Scientist: A leucine on one of the target's loops stands out, with several binder side chains gathered around it. The target is a SnoaL-like domain-containing protein from Rhodobacterales: MAVMPNSPTATVGHQAHPIATHCHSDRCCGCIGGAASSERREFQREGQSVQTPSQLHQSGLEFLRAYNQCFYDKDLVALKGLYSSTSFTVFWDNHPNCDSNTLDDHFEKLSTFFSKGKLTESGSVEPLLIEELQTRASSGMLLVTAILRYQSAPIPGVRSSFVLVEEDGRWKALHIHHSFDPNEPA

The starting minibinder, 69 residues long, is: MRRKNYTEEEIAEIREDFFEAFMAGDLSDEDIEDMRRFLQEDVTSEEFQRFARHVPFFFVGVLLALKSS

Here is the predicted structure of the unmutated complex.
């Protein structure tokens, strides 16, 4: 079902051109118009408007792999680079104290979780399996959903939703919601 | 629970005490070894799954690393 409405219209690679020749003598106009140029430069949003469902899926998968790797490595700096710098909320309802309405508050909590006490010499956390990954784009946002599981304790799964926006050429999270699946037996 | 019969309330108290000490940075090496033994010897797989629902999901991975060490 994918309906990727990519302000669609994904097309084209682009062109414009030769104004020089045609407009030279009479300057019809508008050929320039920064407005006209702006309109042409933006009218298709070529790079973004044309992302296919497969490309969007790959973007979501790459985001989730990077996200999980940061937790595996306990790399708070890299993790912060995956988050939007302009606004952020998270609902982490596995524990009452984990919701945050600002990036600073969220990272204070993550800093506590990453840096307090290593329980084993490696400090490694088992990688999370990504299941049922789905992506959907609309209005400049990319919704990524998946079920995350630890292989050694796979039930219940964690239902995860990420709302991503494009910043600096990368998809970055402005909202994250994690919750254990209440329908899976414990 | 191989050696002891813990009630669910006792397991919950052990879980919460350990998590609070973890967040406070107050775990000694002995506390960590005691929890490793508890997870390996005294908690069934079913009990661990119920235990896990009550801590943040990333902490589940930390406990799994401890349980498997």
């Amino acid at each position: 079902m994918a309906v990727m409405p990519n302000s669609p219209t994904a097309t084209v690679g682009h062109q414009a051109h030769p104004i020089a020749t045609h407009c030279h003598s009479d300057r019809c106009c508008g050929c320039i118009g920064g407005a006209a140029s702006s309109e042409r430069r933006e009218f298709q949003r070529e790079g973004q408007s044309v992302q296919t469902p497969s490309q969007l899926h790959q973007s979501g998968l790459e985001f989730l792999r990077a996200y999980n790797q940061c937790f595996y490595d306990k790399d708070l700096v890299a993790l912060k680079g995956l988050y939007s710098s302009t606004s952020f909320t998270v609902f982490w309802d596995n524990h009452p104290n984990c919701d945050s309405n600002t990036l600073d508050d969220h990272f204070e909590k993550l800093s506590t979780f990453f840096s307090k006490g290593k329980l084993t010499e490696s400090g490694s956390v088992e990688p999370l399996l990504i299941e049922e990954l789905q992506t959907r784009a609309s209005s400049g946002m990319l919704l990524v959903t998946a079920i995350l599981r630890y292989q050694s304790a796979p039930i219940p799964g964690v239902r995860s939703s990420f709302v991503l926006v494009e910043e600096d050429g990368r998809w970055k999270a402005l909202h994250i919601h994690h919750s254990f699946d209440p329908n899976e037996p414990a | 629970m191989r050696r002891k019969n813990y009630t669910e309330e006792e397991i919950a108290e052990i879980r919460e005490d350990f998590f609070e000490a973890f967040m406070a940075g107050d775990l000694s090496d002995e506390d960590i070894e005691d929890m490793r033994r508890f997870l390996q010897e005294d908690v069934t797989s079913e009990e661990f799954q119920r235990f896990a629902r009550h801590v943040p999901f990333f902490f589940v991975g930390v406990l799994l690393a401890l349980k498997s060490s």

How do they meet?

Colleague: Every structure and binding outcome here comes from computation, not experiment. That leucine is target L119, touched by binder F18, F22, I32, V62 and L66. Binder F57 and F58 lie against a largely aromatic patch. Each mutant is compared with the baseline, the best design so far.

Scientist: Would F58M/V60T likely compromise the binder's hold?

Colleague: Yes, the predicted hold weakens. In helix 4, binder F58 meets target F71, W92 and F113, and V60 meets target Y150. The mutant has no reliable placement. Losing a ring or adding a hydroxyl could each disturb this packing.

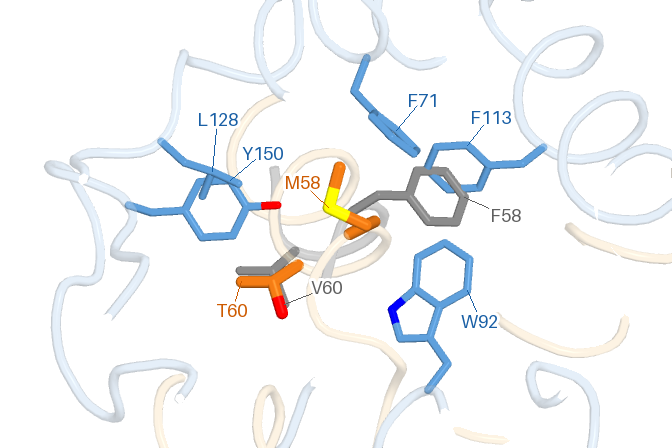
F58M/V60T near target F71, W92, F113 and Y150, with old side chains gray, new ones orange and target residues blue. Each close-up shows one of several predicted models, with close polar atoms joined by dashes; the text goes by what most predictions agree on, which may be fewer bonds.

Scientist: Could you help me understand how A24G/R36K/R50A affects recognition?

Colleague: Predicted recognition suffers. Binder A24 and R36, in helices 1 and 2, make no lasting contact, and R50 in helix 3 only grazes target A186. Those contacts hardly explain why the pose becomes uncertain, though glycine might loosen its helix.

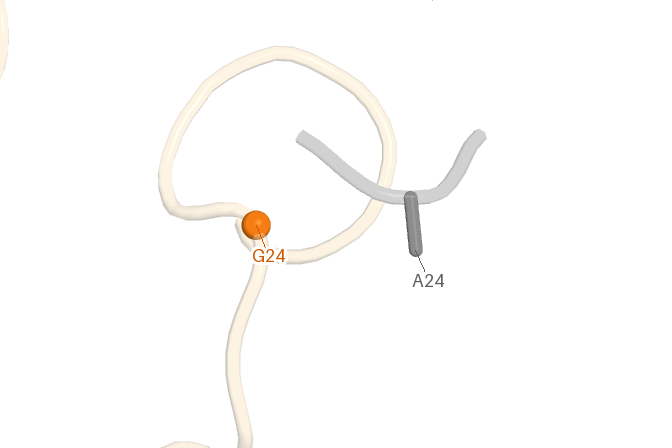
A24G laid onto the baseline pose, with no target residue close enough to draw.

Scientist: Does A24W/V55A/P56M hurt binding?

Colleague: Yes, badly, in the prediction, and no convincing complex emerges. Binder P56, in the loop before helix 4, rests on target H95 and C98, while V55 brushes N94, H95 and F180. Methionine may relax a turn that proline holds, but the substitutions can't be separated.

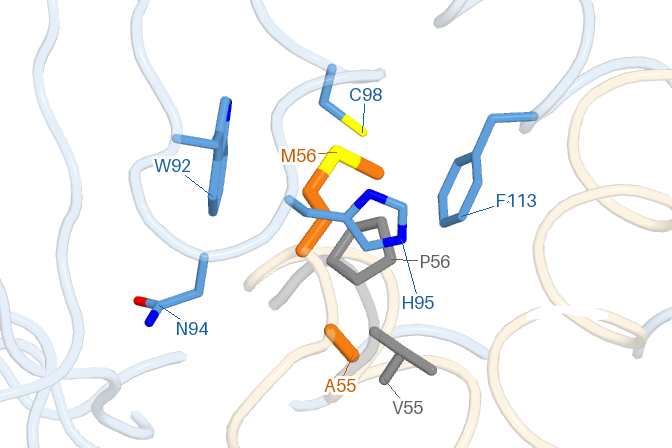
V55A and P56M near target W92, N94, H95 and C98.

Scientist: For R37E/F58P/S68A, which way does binding move?

Colleague: Upward: predicted binding improves, making this the baseline. Binder P58 keeps phenylalanine's partners, target F71, W92 and F113. Binder P56 gains W92, and F57 gains packing against R149 and Y150 while leaving H178. Proline may suit the start of helix 4, though positions 37 and 68, neither in steady contact, could contribute.

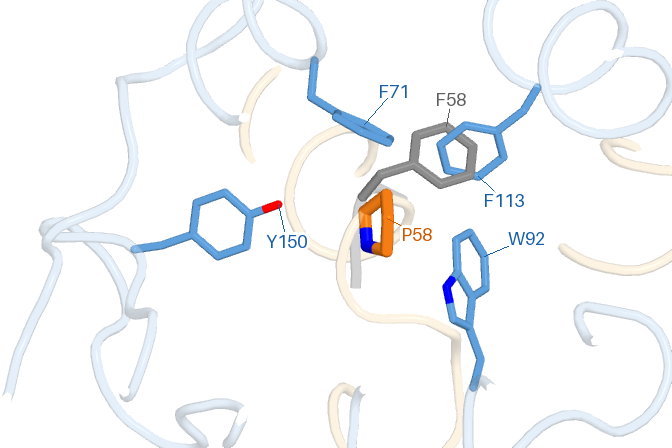
F58P beside target F71, W92, F113 and Y150.

Scientist: Suppose M23L/H54L/P56F were present. Would this be a poorer binder?

Colleague: Yes, far poorer by prediction, with no dependable pose. Binder M23 in helix 1 touches target F113, H54 in helix 3 skims N94 and H95, and P56 nestles against W92, H95 and C98. Phenylalanine might crowd that corner, though it isn't changed alone.

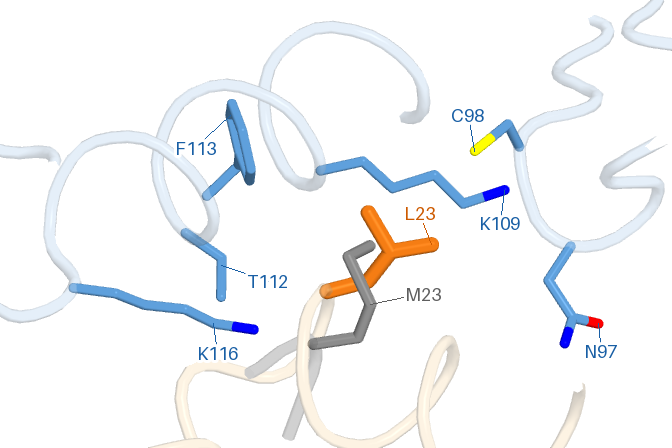
M23L near target K109, T112, F113 and K116.

Scientist: Does F19Y/F57L sacrifice binding strength?

Colleague: Yes, much predicted strength goes, along with any clear placement. Binder F57 in helix 4 fills a pocket of target L128, L148, R149, Y150, V158 and F180, which leucine probably fills less well. The hydroxyl added at F19, in helix 1 against target H95, may also matter.

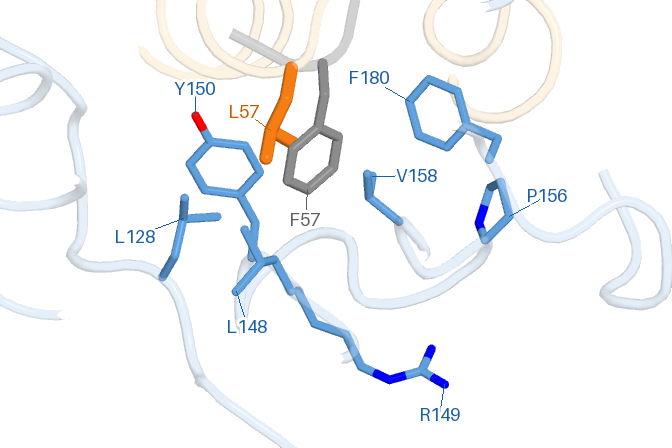
F57L among target L128, L148, Y150, V158 and F180.

Scientist: Would F51V likely compromise the hold?

Colleague: Unlikely; the modelled hold tightens, and this becomes the baseline. Neither side chain at this helix 3 position steadily touches the target. Yet binder Q49 gains packing on target A153 and a hydrogen bond to I155's backbone, while P56 loses W92. Perhaps the smaller valine lets the helix settle differently.

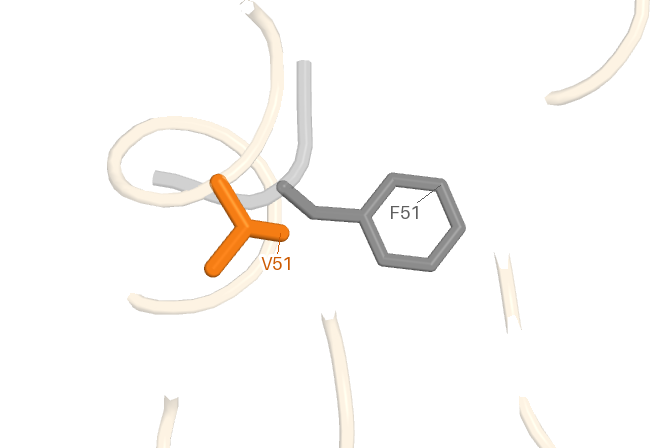
F51V, with no target residue close enough to draw.

Scientist: What does P56Q do to recognition?

Colleague: Recognition is predicted to suffer severely. Proline sits against target H95 and C98, whereas glutamine leaves the pose unresolved. This lone substitution suggests the binder's loop needs proline's compact shape or restricted backbone.

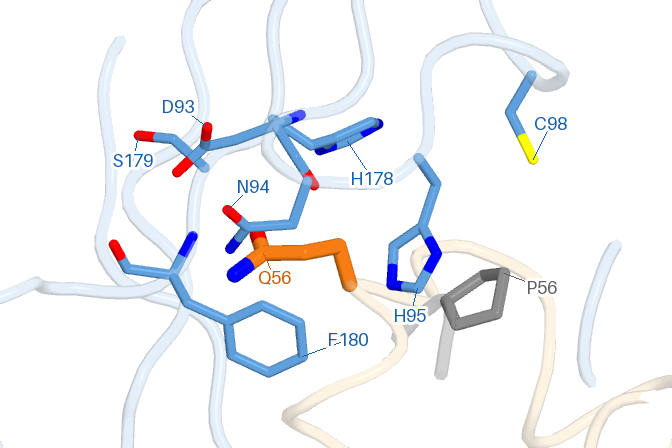
P56Q laid onto the baseline pose near target N94, H95, C98 and F180.

Scientist: Does P56T hurt binding?

Colleague: Yes, computed binding drops sharply, with no trustworthy fit against target H95 and C98. Threonine is close to proline in size, so bulk alone seems an inadequate explanation. The ring itself probably matters.

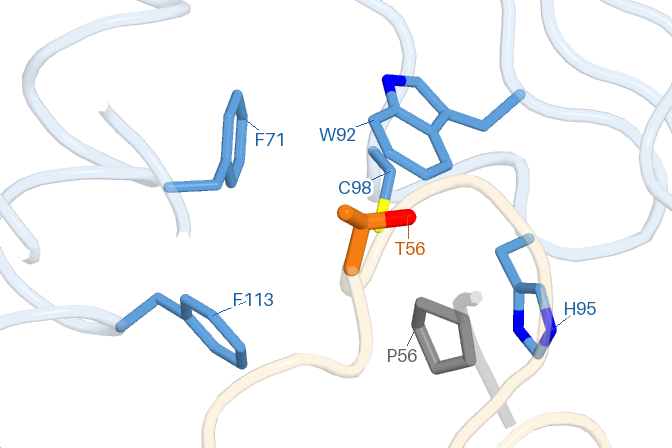
P56T laid onto the baseline pose near target W92, H95 and C98.

Scientist: Which direction does binding take with F22Y/F38A/S45Q?

Colleague: Steeply downward, as predicted, and the placement turns uncertain. Binder F22 in helix 1 lies against target F113, K116 and L119, where a hydroxyl may be hard to accommodate. Binder S45 just reaches target S152, and F38 has no stable target contact, but trimming it could weaken the fold.

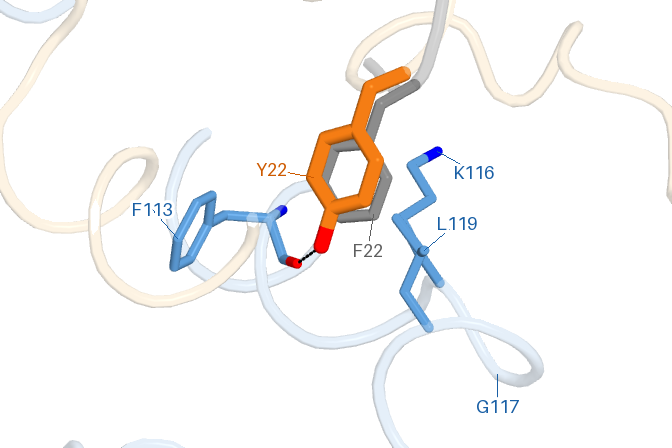
F22Y beside target F113, K116, G117 and L119.

Scientist: With F22M/I32R/A52H, would the binder be poorer?

Colleague: Yes, it is expected to be much poorer, and no firm pose results. Binder F22 and helix 2's I32 both cover target L119, while A52 in helix 3 touches target P156. Losing the ring, putting charge beside leucine or enlarging alanine could each be responsible.

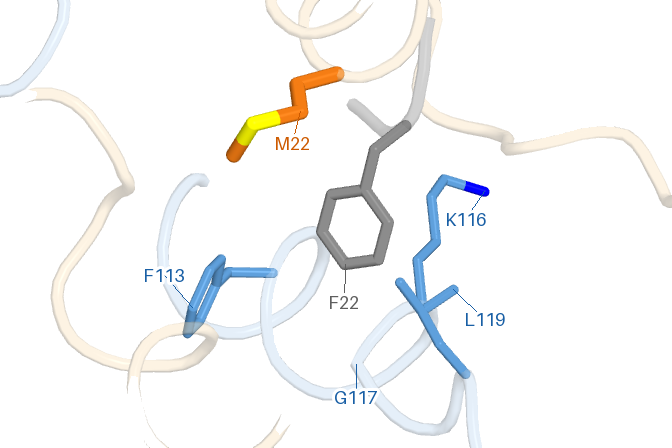
F22M laid onto the baseline pose beside target F113, K116 and L119.

Scientist: Does A24I/R36K sacrifice strength?

Colleague: Yes, the predicted loss is large, with no credible docking. Neither binder position holds a steady target contact, so the interface offers no explanation. Both mutants containing R36K also change A24, leaving the cause open.

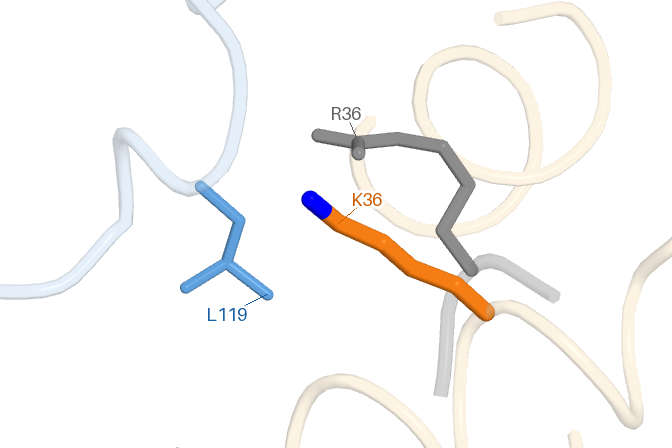
R36K laid onto the baseline pose, with target L119.

Scientist: Would A52I/R53M/F57D likely compromise the hold?

Colleague: Yes, severely, and the model finds no reliable pose. Binder A52 touches target P156, and R53 in helix 3 hydrogen-bonds to the backbones of target D181 and E184. Methionine lacks arginine's donors, and aspartate would bring charge into F57's oily pocket. Either could be costly.

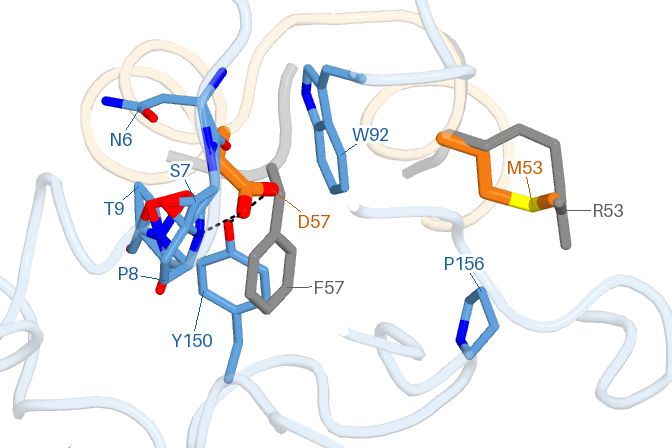
R53M and F57D, with target residues including W92, Y150 and P156.

Scientist: Help me understand the effect of R15F/P58H on recognition.

Colleague: Predicted recognition improves, giving a new baseline. Binder H58 keeps target F71 and F113, gives up W92 and reaches Y67 and H178, while binder A52 loses P156. Histidine's flat, polar ring plausibly suits those aromatic neighbours. Position 15 in helix 1 makes no steady contact either way, but may share the credit.

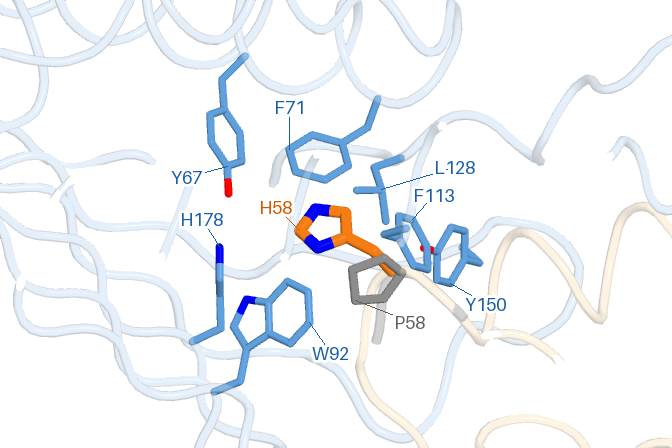
P58H among target Y67, F71, W92, F113 and H178.

Scientist: Does V62F/L64M/L66K hurt binding?

Colleague: Yes, greatly, according to the prediction. In helix 4, binder F62 keeps target L119 but loses F113, M64 adds S152 to E126, Y150 and A153, and K66 drops leucine's faint contacts with L119 and T120. Binder I32 shifts from L119 to K118, and G61 loses its backbone hydrogen bond to Y150. Extra bulk may displace the helix.

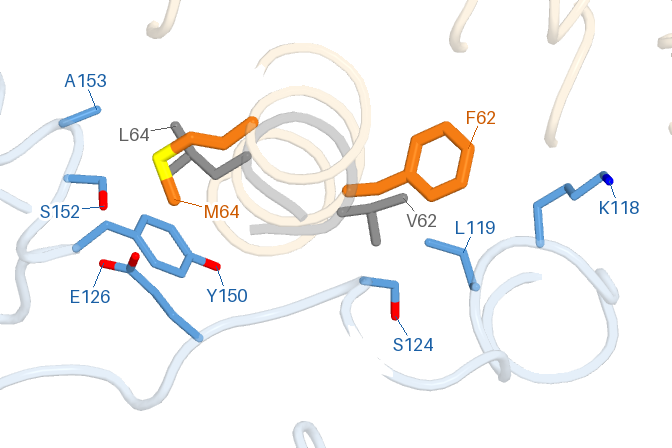
V62F and L64M near target L119, E126, Y150, S152 and A153.

Scientist: For L27R/R53Q/P56Y, which way does binding go?

Colleague: Far downward in the model, with no settled pose. Binder loop residue L27, which grazes target L119, becomes charged. Glutamine may fall short of R53's backbone partners, target D181 and E184, and tyrosine replaces the proline against H95 and C98. Any of these could contribute.

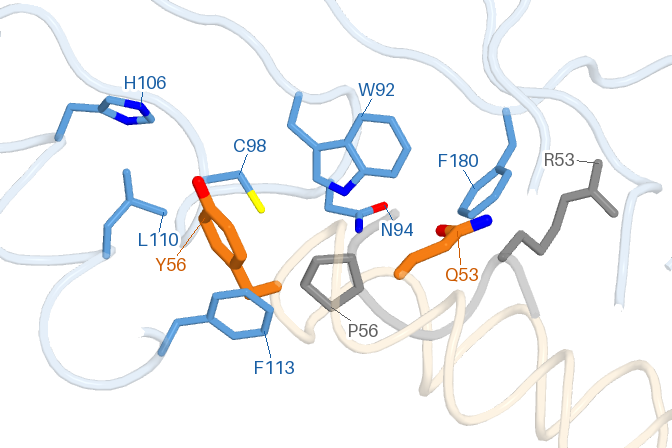
R53Q and P56Y near target W92, N94, C98 and F180.

Scientist: Suppose E16R/I32L were present. Would the binder be poorer?

Colleague: No, it is predicted to be about as good, so the baseline stays. Binder position 16 in helix 1 has no regular target contact with either charge. Leucine covers target L119 as isoleucine does, suggesting that either nonpolar shape serves.

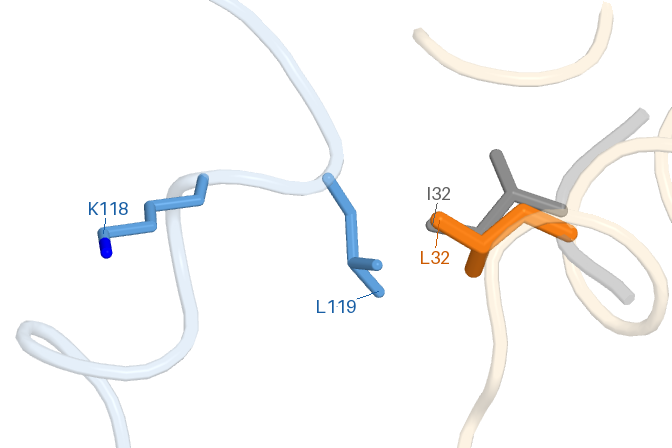
I32L beside target K118 and L119.

Scientist: Which design comes out best overall?

Colleague: The one carrying R15F/R37E/F51V/F58H/S68A relative to the start. Its predicted binding is far better, and its modelled interface is confident: MRRKNYTEEEIAEIFEDFFEAFMAGDLSDEDIEDMREFLQEDVTSEEFQRVARHVPFHFVGVLLALKAS

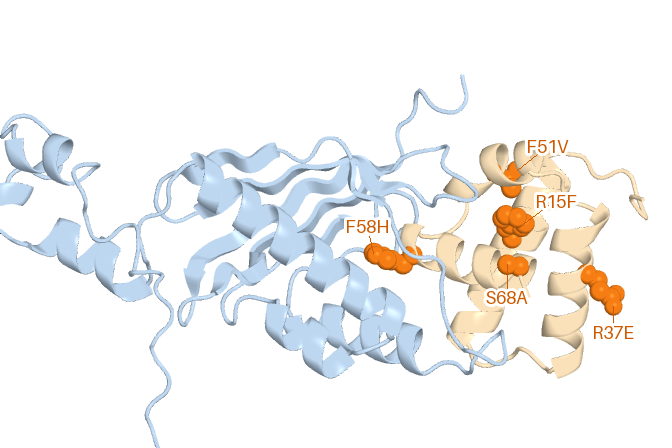
The final complex, with the target pale blue, the binder pale orange and side chains differing from the start as orange spheres.

Scientist: So what does this target want from a binder?

Colleague: The predictions favor proline at binder position 56 against target H95 and C98, followed by phenylalanine at 57 in the pocket around L148, Y150 and V158. At 58, the best design has histidine among the target's aromatics, though proline also fits. They favor nonpolar cover for target L119 from binder F22, V62 and isoleucine or leucine at 32, and valine over phenylalanine at 51. Binder Q49 and R53 supply hydrogen bonds to the target's backbone, and binder F57 and G61 bond to Y150 through their own backbones.

The clearest thing to avoid is replacing P56. Less certainly, since those substitutions come in groups, the predictions argue against charge at 32 or 57, losing R53, altering F22 and adding bulk at 62.